User: What is the target, and where does this nanobody sit on it?

Target: MQFISIFTWEPGKTGEVMEARAAEKIPDGVRLINEWVDLGSNTVFRLIETDDPAALLMISSPWGDLGYKEVHPVMESKEALRLHKG

Starting nanobody: QVQLQESGGGLVQAGGSLRLSCAASGRTSGLLAMGWFRQAPGKEREFVTAINWNRGTTNYADSVKGRFTISRDNAKNTAYLQMNSLKPEDTAVYYCAGLATGGDPPGRSSLYWGQGTQVTVSS

Here is the predicted structure of the unmutated complex.
Amino acid sequence: MQFISIFTWEPGKTGEVMEARAAEKIPDGVRLINEWVDLGSNTVFRLIETDDPAALLMISSPWGDLGYKEVHPVMESKEALRLHKG
Amino acid sequence: QVQLQESGGGLVQAGGSLRLSCAASGRTSGLLAMGWFRQAPGKEREFVTAINWNRGTTNYADSVKGRFTISRDNAKNTAYLQMNSLKPEDTAVYYCAGLATGGDPPGRSSLYWGQGTQVTVSS
């Protein structure tokens, strides 16, 4: 299943966040499809794919004291439309 | 806006068993995963086990494989951890963790923690 992860960090924490991201190892069973930094704010967006529950909890964990994170289950809109039509 | 409440901790002799429960309340419709972490005195919190809320797939830390079993009851919004063949090294505060979509306000943090329950395994 695919997820959009949105991480927003506290002002003044950018250096710590960048170091944490640079040192981060993506767990086995997780595919990081794309990652974007919001050029106008302290925010990172990720598209990830996993069914591993440890990955979901651990990906949410490592950056939690630096900011906060949202995780949204997603699919491509063309796929959602195909499933709706049957 | 998800609250997690652990129960079932206590004192047990080595080789014994305990069953932990973690009940989720509040906005539980978006639960994606639940699990346990543990923290021994003077050590960092470590992953123990987790369950995918919808699919039921599980993952275990190597140190507990074959001894611990996670399960869930989606109707009760509760996860269970059966701990068998307990060792003194399993002594820790066990924290329930839950990942849920949405928050308060909407779009906020999806990771929630319980208050912890003490498990003590005597030799």

Expert: It is a DUF3303 domain-containing protein from Methanomicrobiales, possibly a single domain of it. The site spans a largely helical stretch, D51 to P62, and a strand, G67 to P73. All structures and binding effects here are computed, not measured. Numbering is sequential along each chain, with no antibody scheme.

User: In CDR2, N59 hydrogen-bonds to target D52 and rests against A54. Suppose N59A is present. Does the nanobody become a poorer binder?

Expert: No, it is predicted to be a far better one, and becomes the template for further mutations. A59 lies against target P53 and A54. In CDR3, L99 gains contact with target S60, while G102 and G107 form backbone hydrogen bonds to target V71 and E70, respectively. The smaller side chain may let the nanobody settle closer.

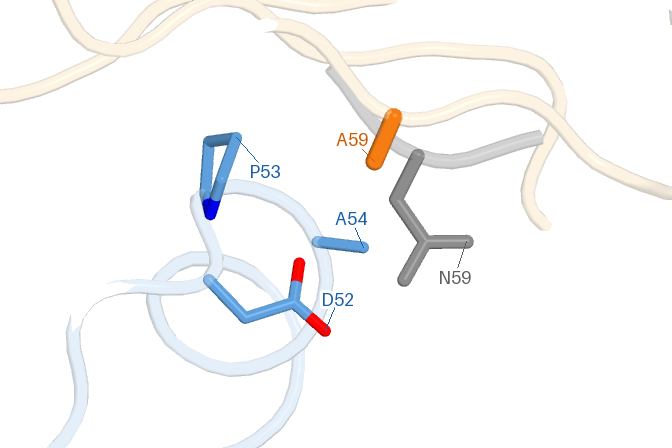
N59A is shown with the old side chain gray, the new one orange, and target D52, P53 and A54 blue. Each close-up shows one of several predicted models, with close polar atoms joined by dashes; the text goes by what most predictions agree on, which may be fewer bonds.

User: G35 in CDR1 grazes target L57, and binder G102 bonds to V71's backbone. Is binding better or worse after G35M/G102K?

Expert: Far worse in the prediction, with no reliable pose. Either glycine may lack room for a long side chain, but the effects cannot be separated.

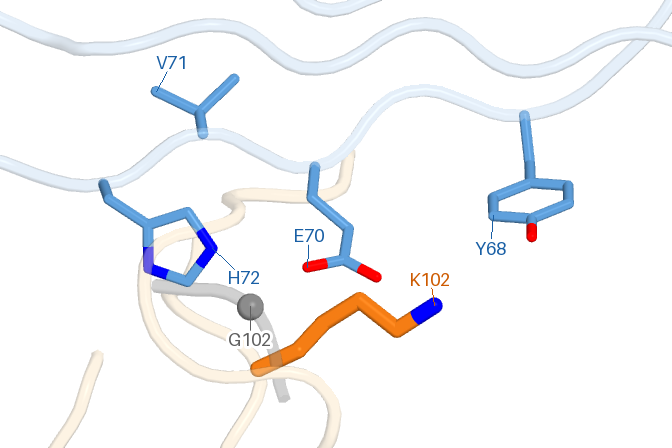
G102K is overlaid on the template's pose beside target Y68, E70, V71 and H72.

User: Binder T101 skims target V71, H72 and P73, next to G102's backbone bond. What is the outcome of T101S/G102T?

Expert: A large predicted reduction in binding, with no dependable placement. Losing glycine 102 is a plausible cause, though it is not isolated.

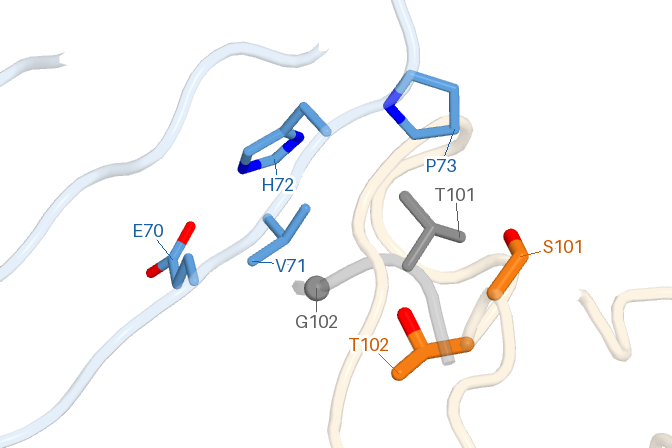
T101S/G102T appears with target E70, V71, H72 and P73.

User: S109 in CDR3 hydrogen-bonds to the backbone of target K69. Does S109Q help or hurt?

Expert: It is expected to hurt badly, and the pose becomes uncertain. Glutamine is probably too long to reproduce serine's bond.

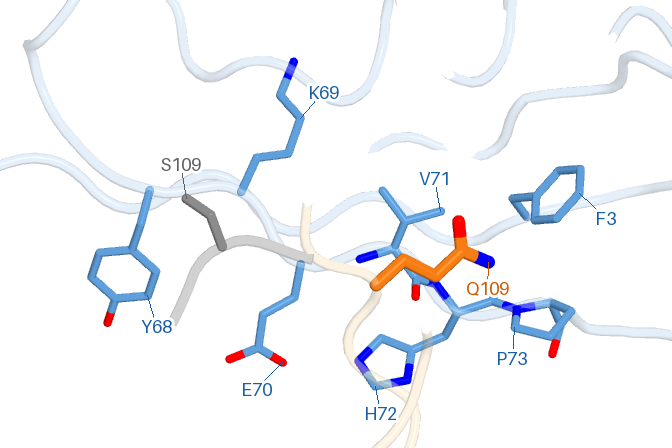
S109Q is overlaid on the template's pose near target F3 and Y68 through P73.

User: Binder G107 bonds through its backbone to target E70. Tighter or looser after G107L?

Expert: Looser, as modelled. L107 finds no lasting contact, and binder L99 and G102 lose their links to target S60 and V71. The loop may need glycine's flexibility.

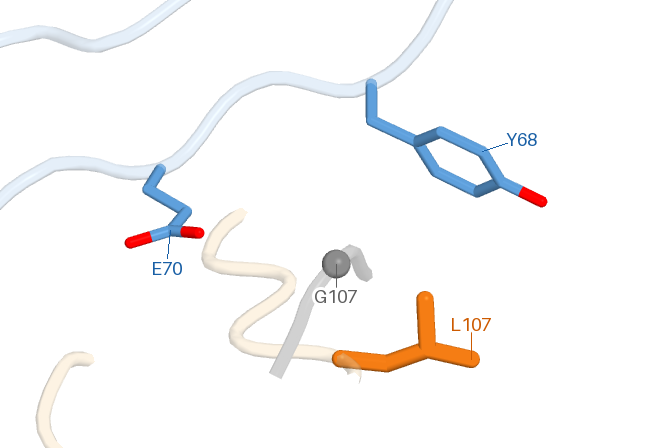
G107L appears with target Y68 and E70.

User: T57 in CDR2 brushes target D51 and P53. Suppose it changes along with that E70-bonded glycine, in T57S/G107I. Is this a poorer binder?

Expert: Yes, predicted binding is poorer. S57 keeps its light contacts, and I107 grazes target E70 and H72. Binder N52 gains a bond to target D51's backbone, but the same L99 and G102 links disappear, suggesting the glycine's loss is responsible.

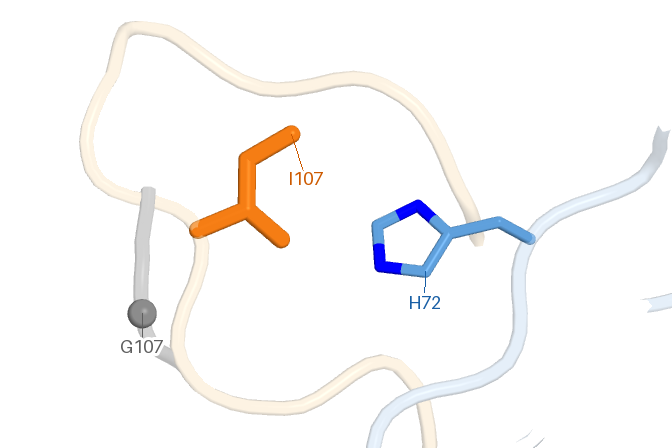
G107I is shown near target H72, with the template overlaid on the new pose.

User: Binder G35 has only faint contact with target L57. Better or worse after G35L alone?

Expert: Far worse, by prediction, and no clear pose emerges. Both designs that enlarge this position are consistent with a shortage of space.

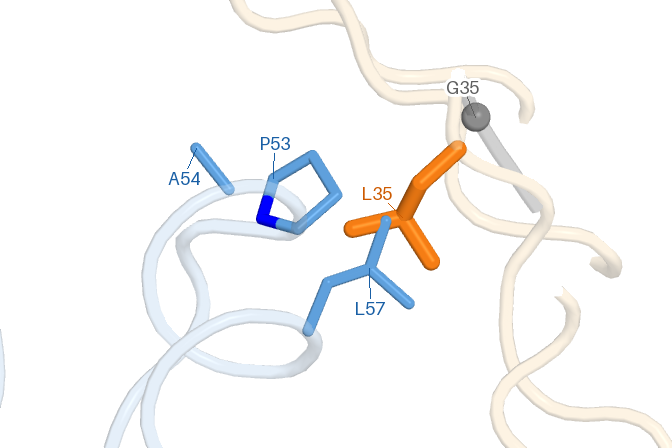
G35L is overlaid on the template's pose beside target P53, A54 and L57.

User: Binder S110 pairs backbones with target K69, lies against E70 and V71, and hydrogen-bonds to V71's backbone. What comes of S110G?

Expert: A reduction in predicted binding. The pose shifts, G110 merely brushes V71, and binder L99, G102 and G107 lose their links to target S60, V71 and E70. Serine's hydroxyl likely holds the loop against the strand.

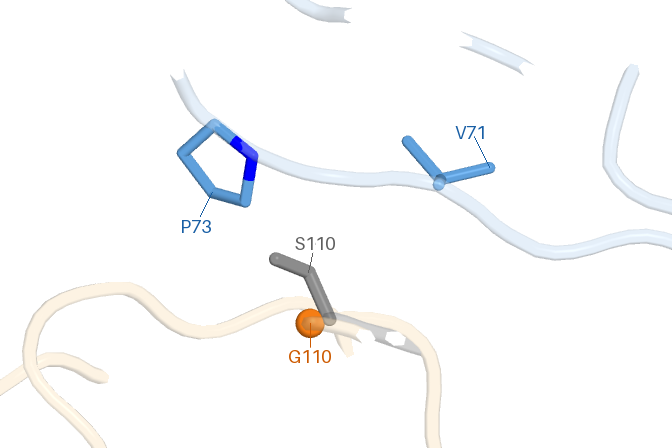
S110G is shown near target V71 and P73, with the template overlaid on the new pose.

User: I51 in CDR2 just reaches target P53. Does I51T help or hurt?

Expert: It hurts the modelled interaction. T51 still grazes P53, but binder S109 loses its bond to target K69. The local contacts do not explain this.

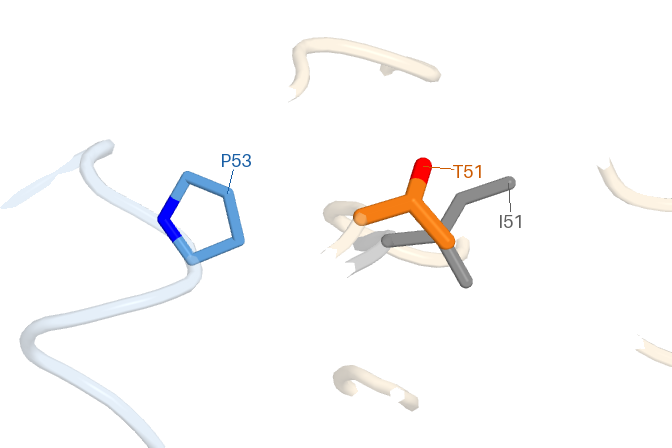
I51T appears beside target P53.

User: Binder S110 bonds to both K69 and V71 of the target. Tighter or looser after S110Q?

Expert: Much looser is the prediction, with no trustworthy pose. Together with the glycine result, this suggests the position needs a short hydrogen-bonding side chain.

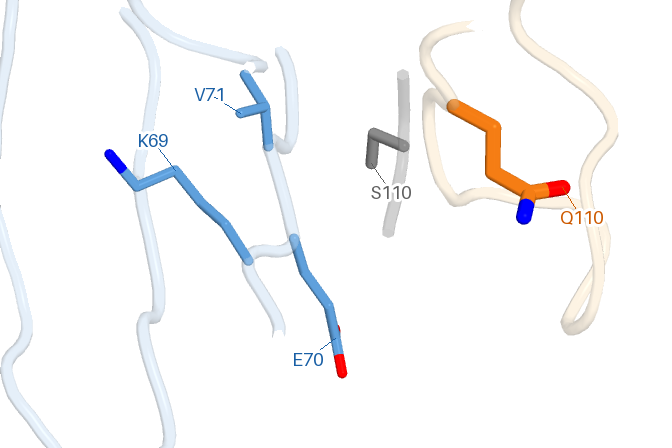
S110Q appears with target K69, E70 and V71.

User: A33 in CDR1 sits against target L57. Suppose A33F is present. Does binding suffer?

Expert: Yes, predicted binding falls sharply, and the nanobody cannot be placed reliably. The ring probably crowds the helix.

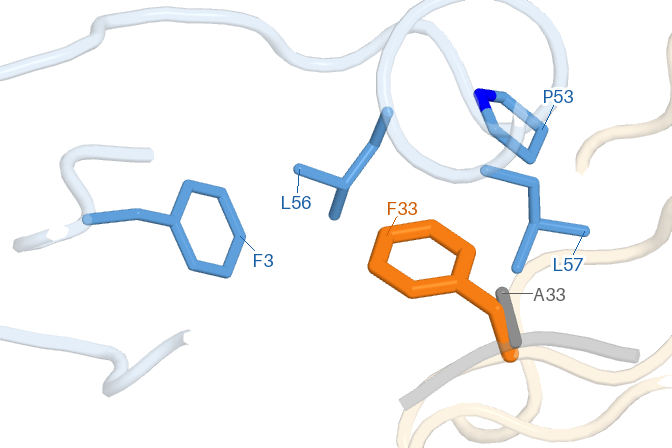
A33F appears with target F3, P53, L56 and L57.

User: Its neighbour L32 leans on target P73. Better or worse after L32G?

Expert: Much worse, as computed, with no settled pose. Glycine removes a hydrophobic side chain and may also loosen CDR1.

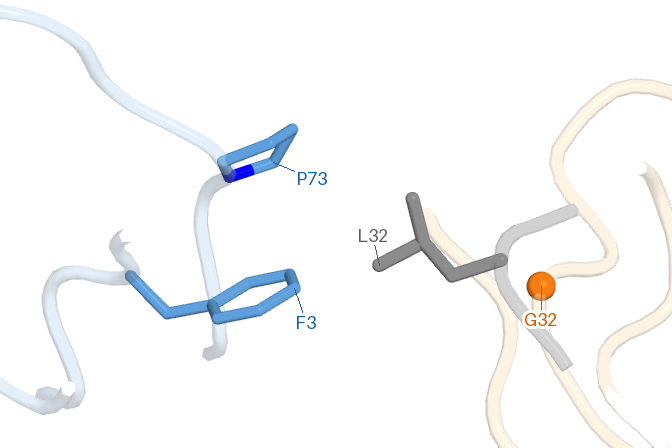
L32G appears with target F3 and P73.

User: A100 in CDR3 lightly contacts target V71. What is the outcome of A100P?

Expert: A large drop in expected binding. P100 makes no lasting contact. Binder A33, N52 and L111 gain contacts with target L56, D51 and L57, but L99 loses target S60 and V71, and G102 loses its backbone bond. Proline's rigidity probably distorts the loop.

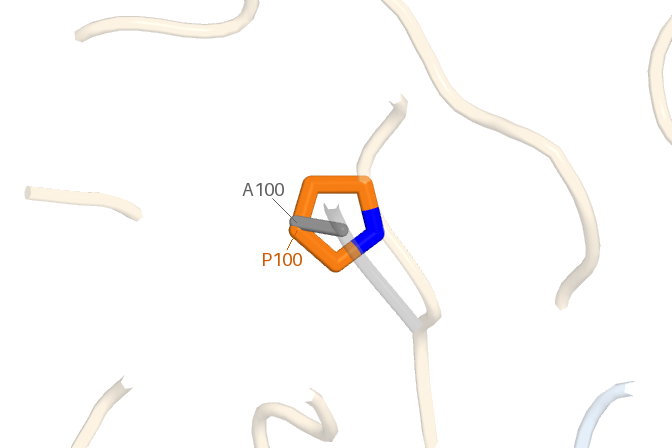
A100P is shown with no target residue near enough to draw.

User: Binder A97 has no consistent target contact, while L111 rests on target S60 and S61. Does A97I/L111F help or hurt?

Expert: It is predicted to hurt greatly, leaving the pose unresolved. Added bulk at either position could be responsible.

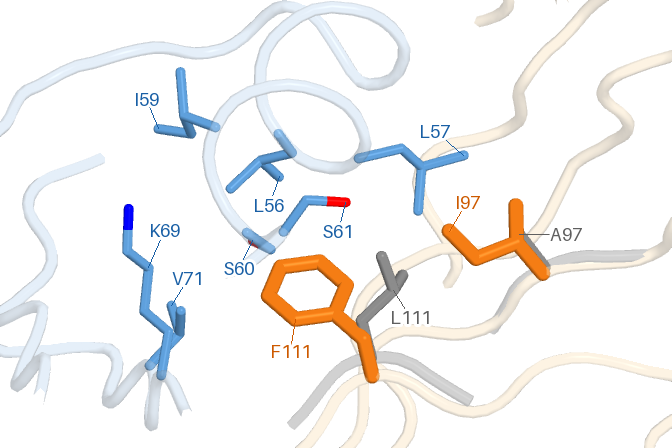
A97I/L111F is overlaid on the template's pose near target L56, L57, I59, S60, S61, K69 and V71.

User: N52 in CDR2 lies against target P53. Tighter or looser after N52D?

Expert: Tighter, by prediction, so N59A/N52D becomes the template. Binder D52 keeps the P53 contact, as suits its similar shape. The contacts do not reveal why the swap helps.

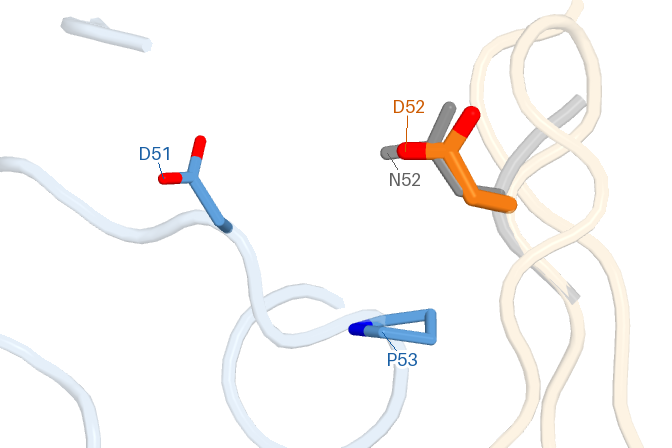
N52D appears with target D51 and P53.

User: Binder T101 now hydrogen-bonds to target V71's backbone and rests on P73, while binder R108 skims target Y68, K69 and E70. Suppose T101S/R108Y is present. Is the binder poorer?

Expert: No, it is predicted to be better, and becomes the template. S101 keeps the P73 contact without the V71 bond, Y108 skims the same three residues, and binder A59 loses contact with target A54. Removing a positive charge near K69 might help, but neither mutation can be credited alone. The result also points to G102T as the likelier problem in T101S/G102T.

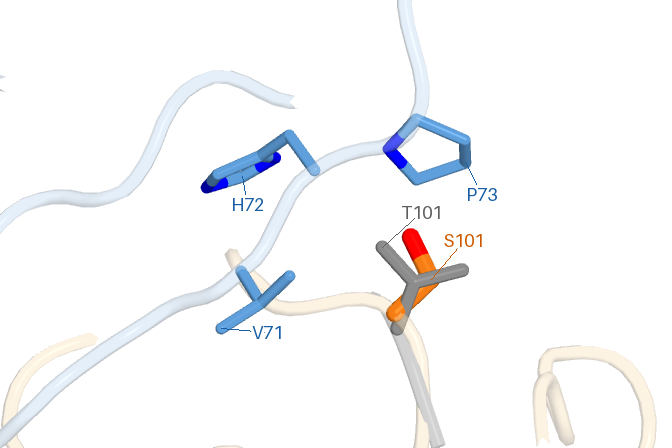
T101S appears with target V71, H72 and P73.

User: Binder Y108 brushes target Y68 through E70, and S110 still bonds to target K69 and V71. Better or worse after Y108R/S110G?

Expert: Far worse, as modelled. R108 grazes only Y68, G110 retains just faint contacts along the strand, and binder G102 and S109 lose their bonds to it. This fits the earlier cost of S110G, though the reversion may contribute.

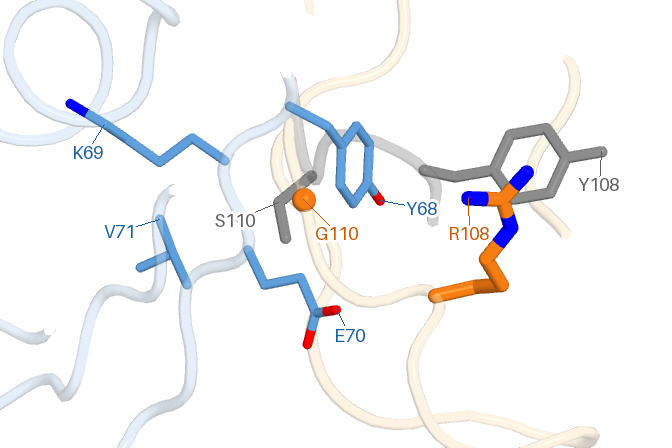
Y108R/S110G appears with target Y68, K69, E70 and V71.

User: Which design is best overall?

Expert: N52D/N59A/T101S/R108Y, which has a confidently modelled interface and is predicted to bind far better than the start.

Its sequence is: QVQLQESGGGLVQAGGSLRLSCAASGRTSGLLAMGWFRQAPGKEREFVTAIDWNRGTTAYADSVKGRFTISRDNAKNTAYLQMNSLKPEDTAVYYCAGLASGGDPPGYSSLYWGQGTQVTVSS

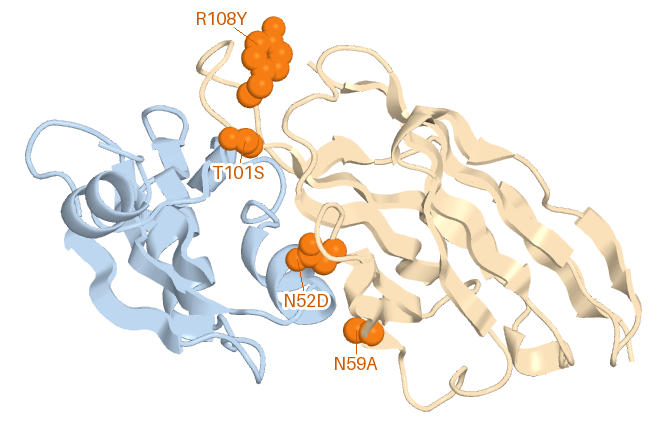
The final complex shows the target in pale blue and the binder in pale orange, with mutated side chains as orange spheres.

User: What does this target want from a binder?

Expert: Over the target's helical stretch, the predictions favor close, mostly hydrophobic packing. Binder A33 and framework F37 meet L57, framework F47 covers A54 and M58, and binder A50 and D52 meet P53. Alanine is preferred to asparagine at binder position 59, and R55 adds a salt bridge to target D51.

Along the strand, they favor small residues that hydrogen-bond to the target's backbone at K69 and V71: binder G102, S109 and S110, apparently supported by a flexible G107. Binder L99 bridges helix and strand, L111 meets target S61, and L32 and S101 cover target P73. S101 and Y108 are favored as a pair.

They argue against bulk at binder positions 33, 35, 107, 109 and 110, and probably 102. They also disfavor proline at 100, threonine at 51, and stripping L32 or S110 down to glycine.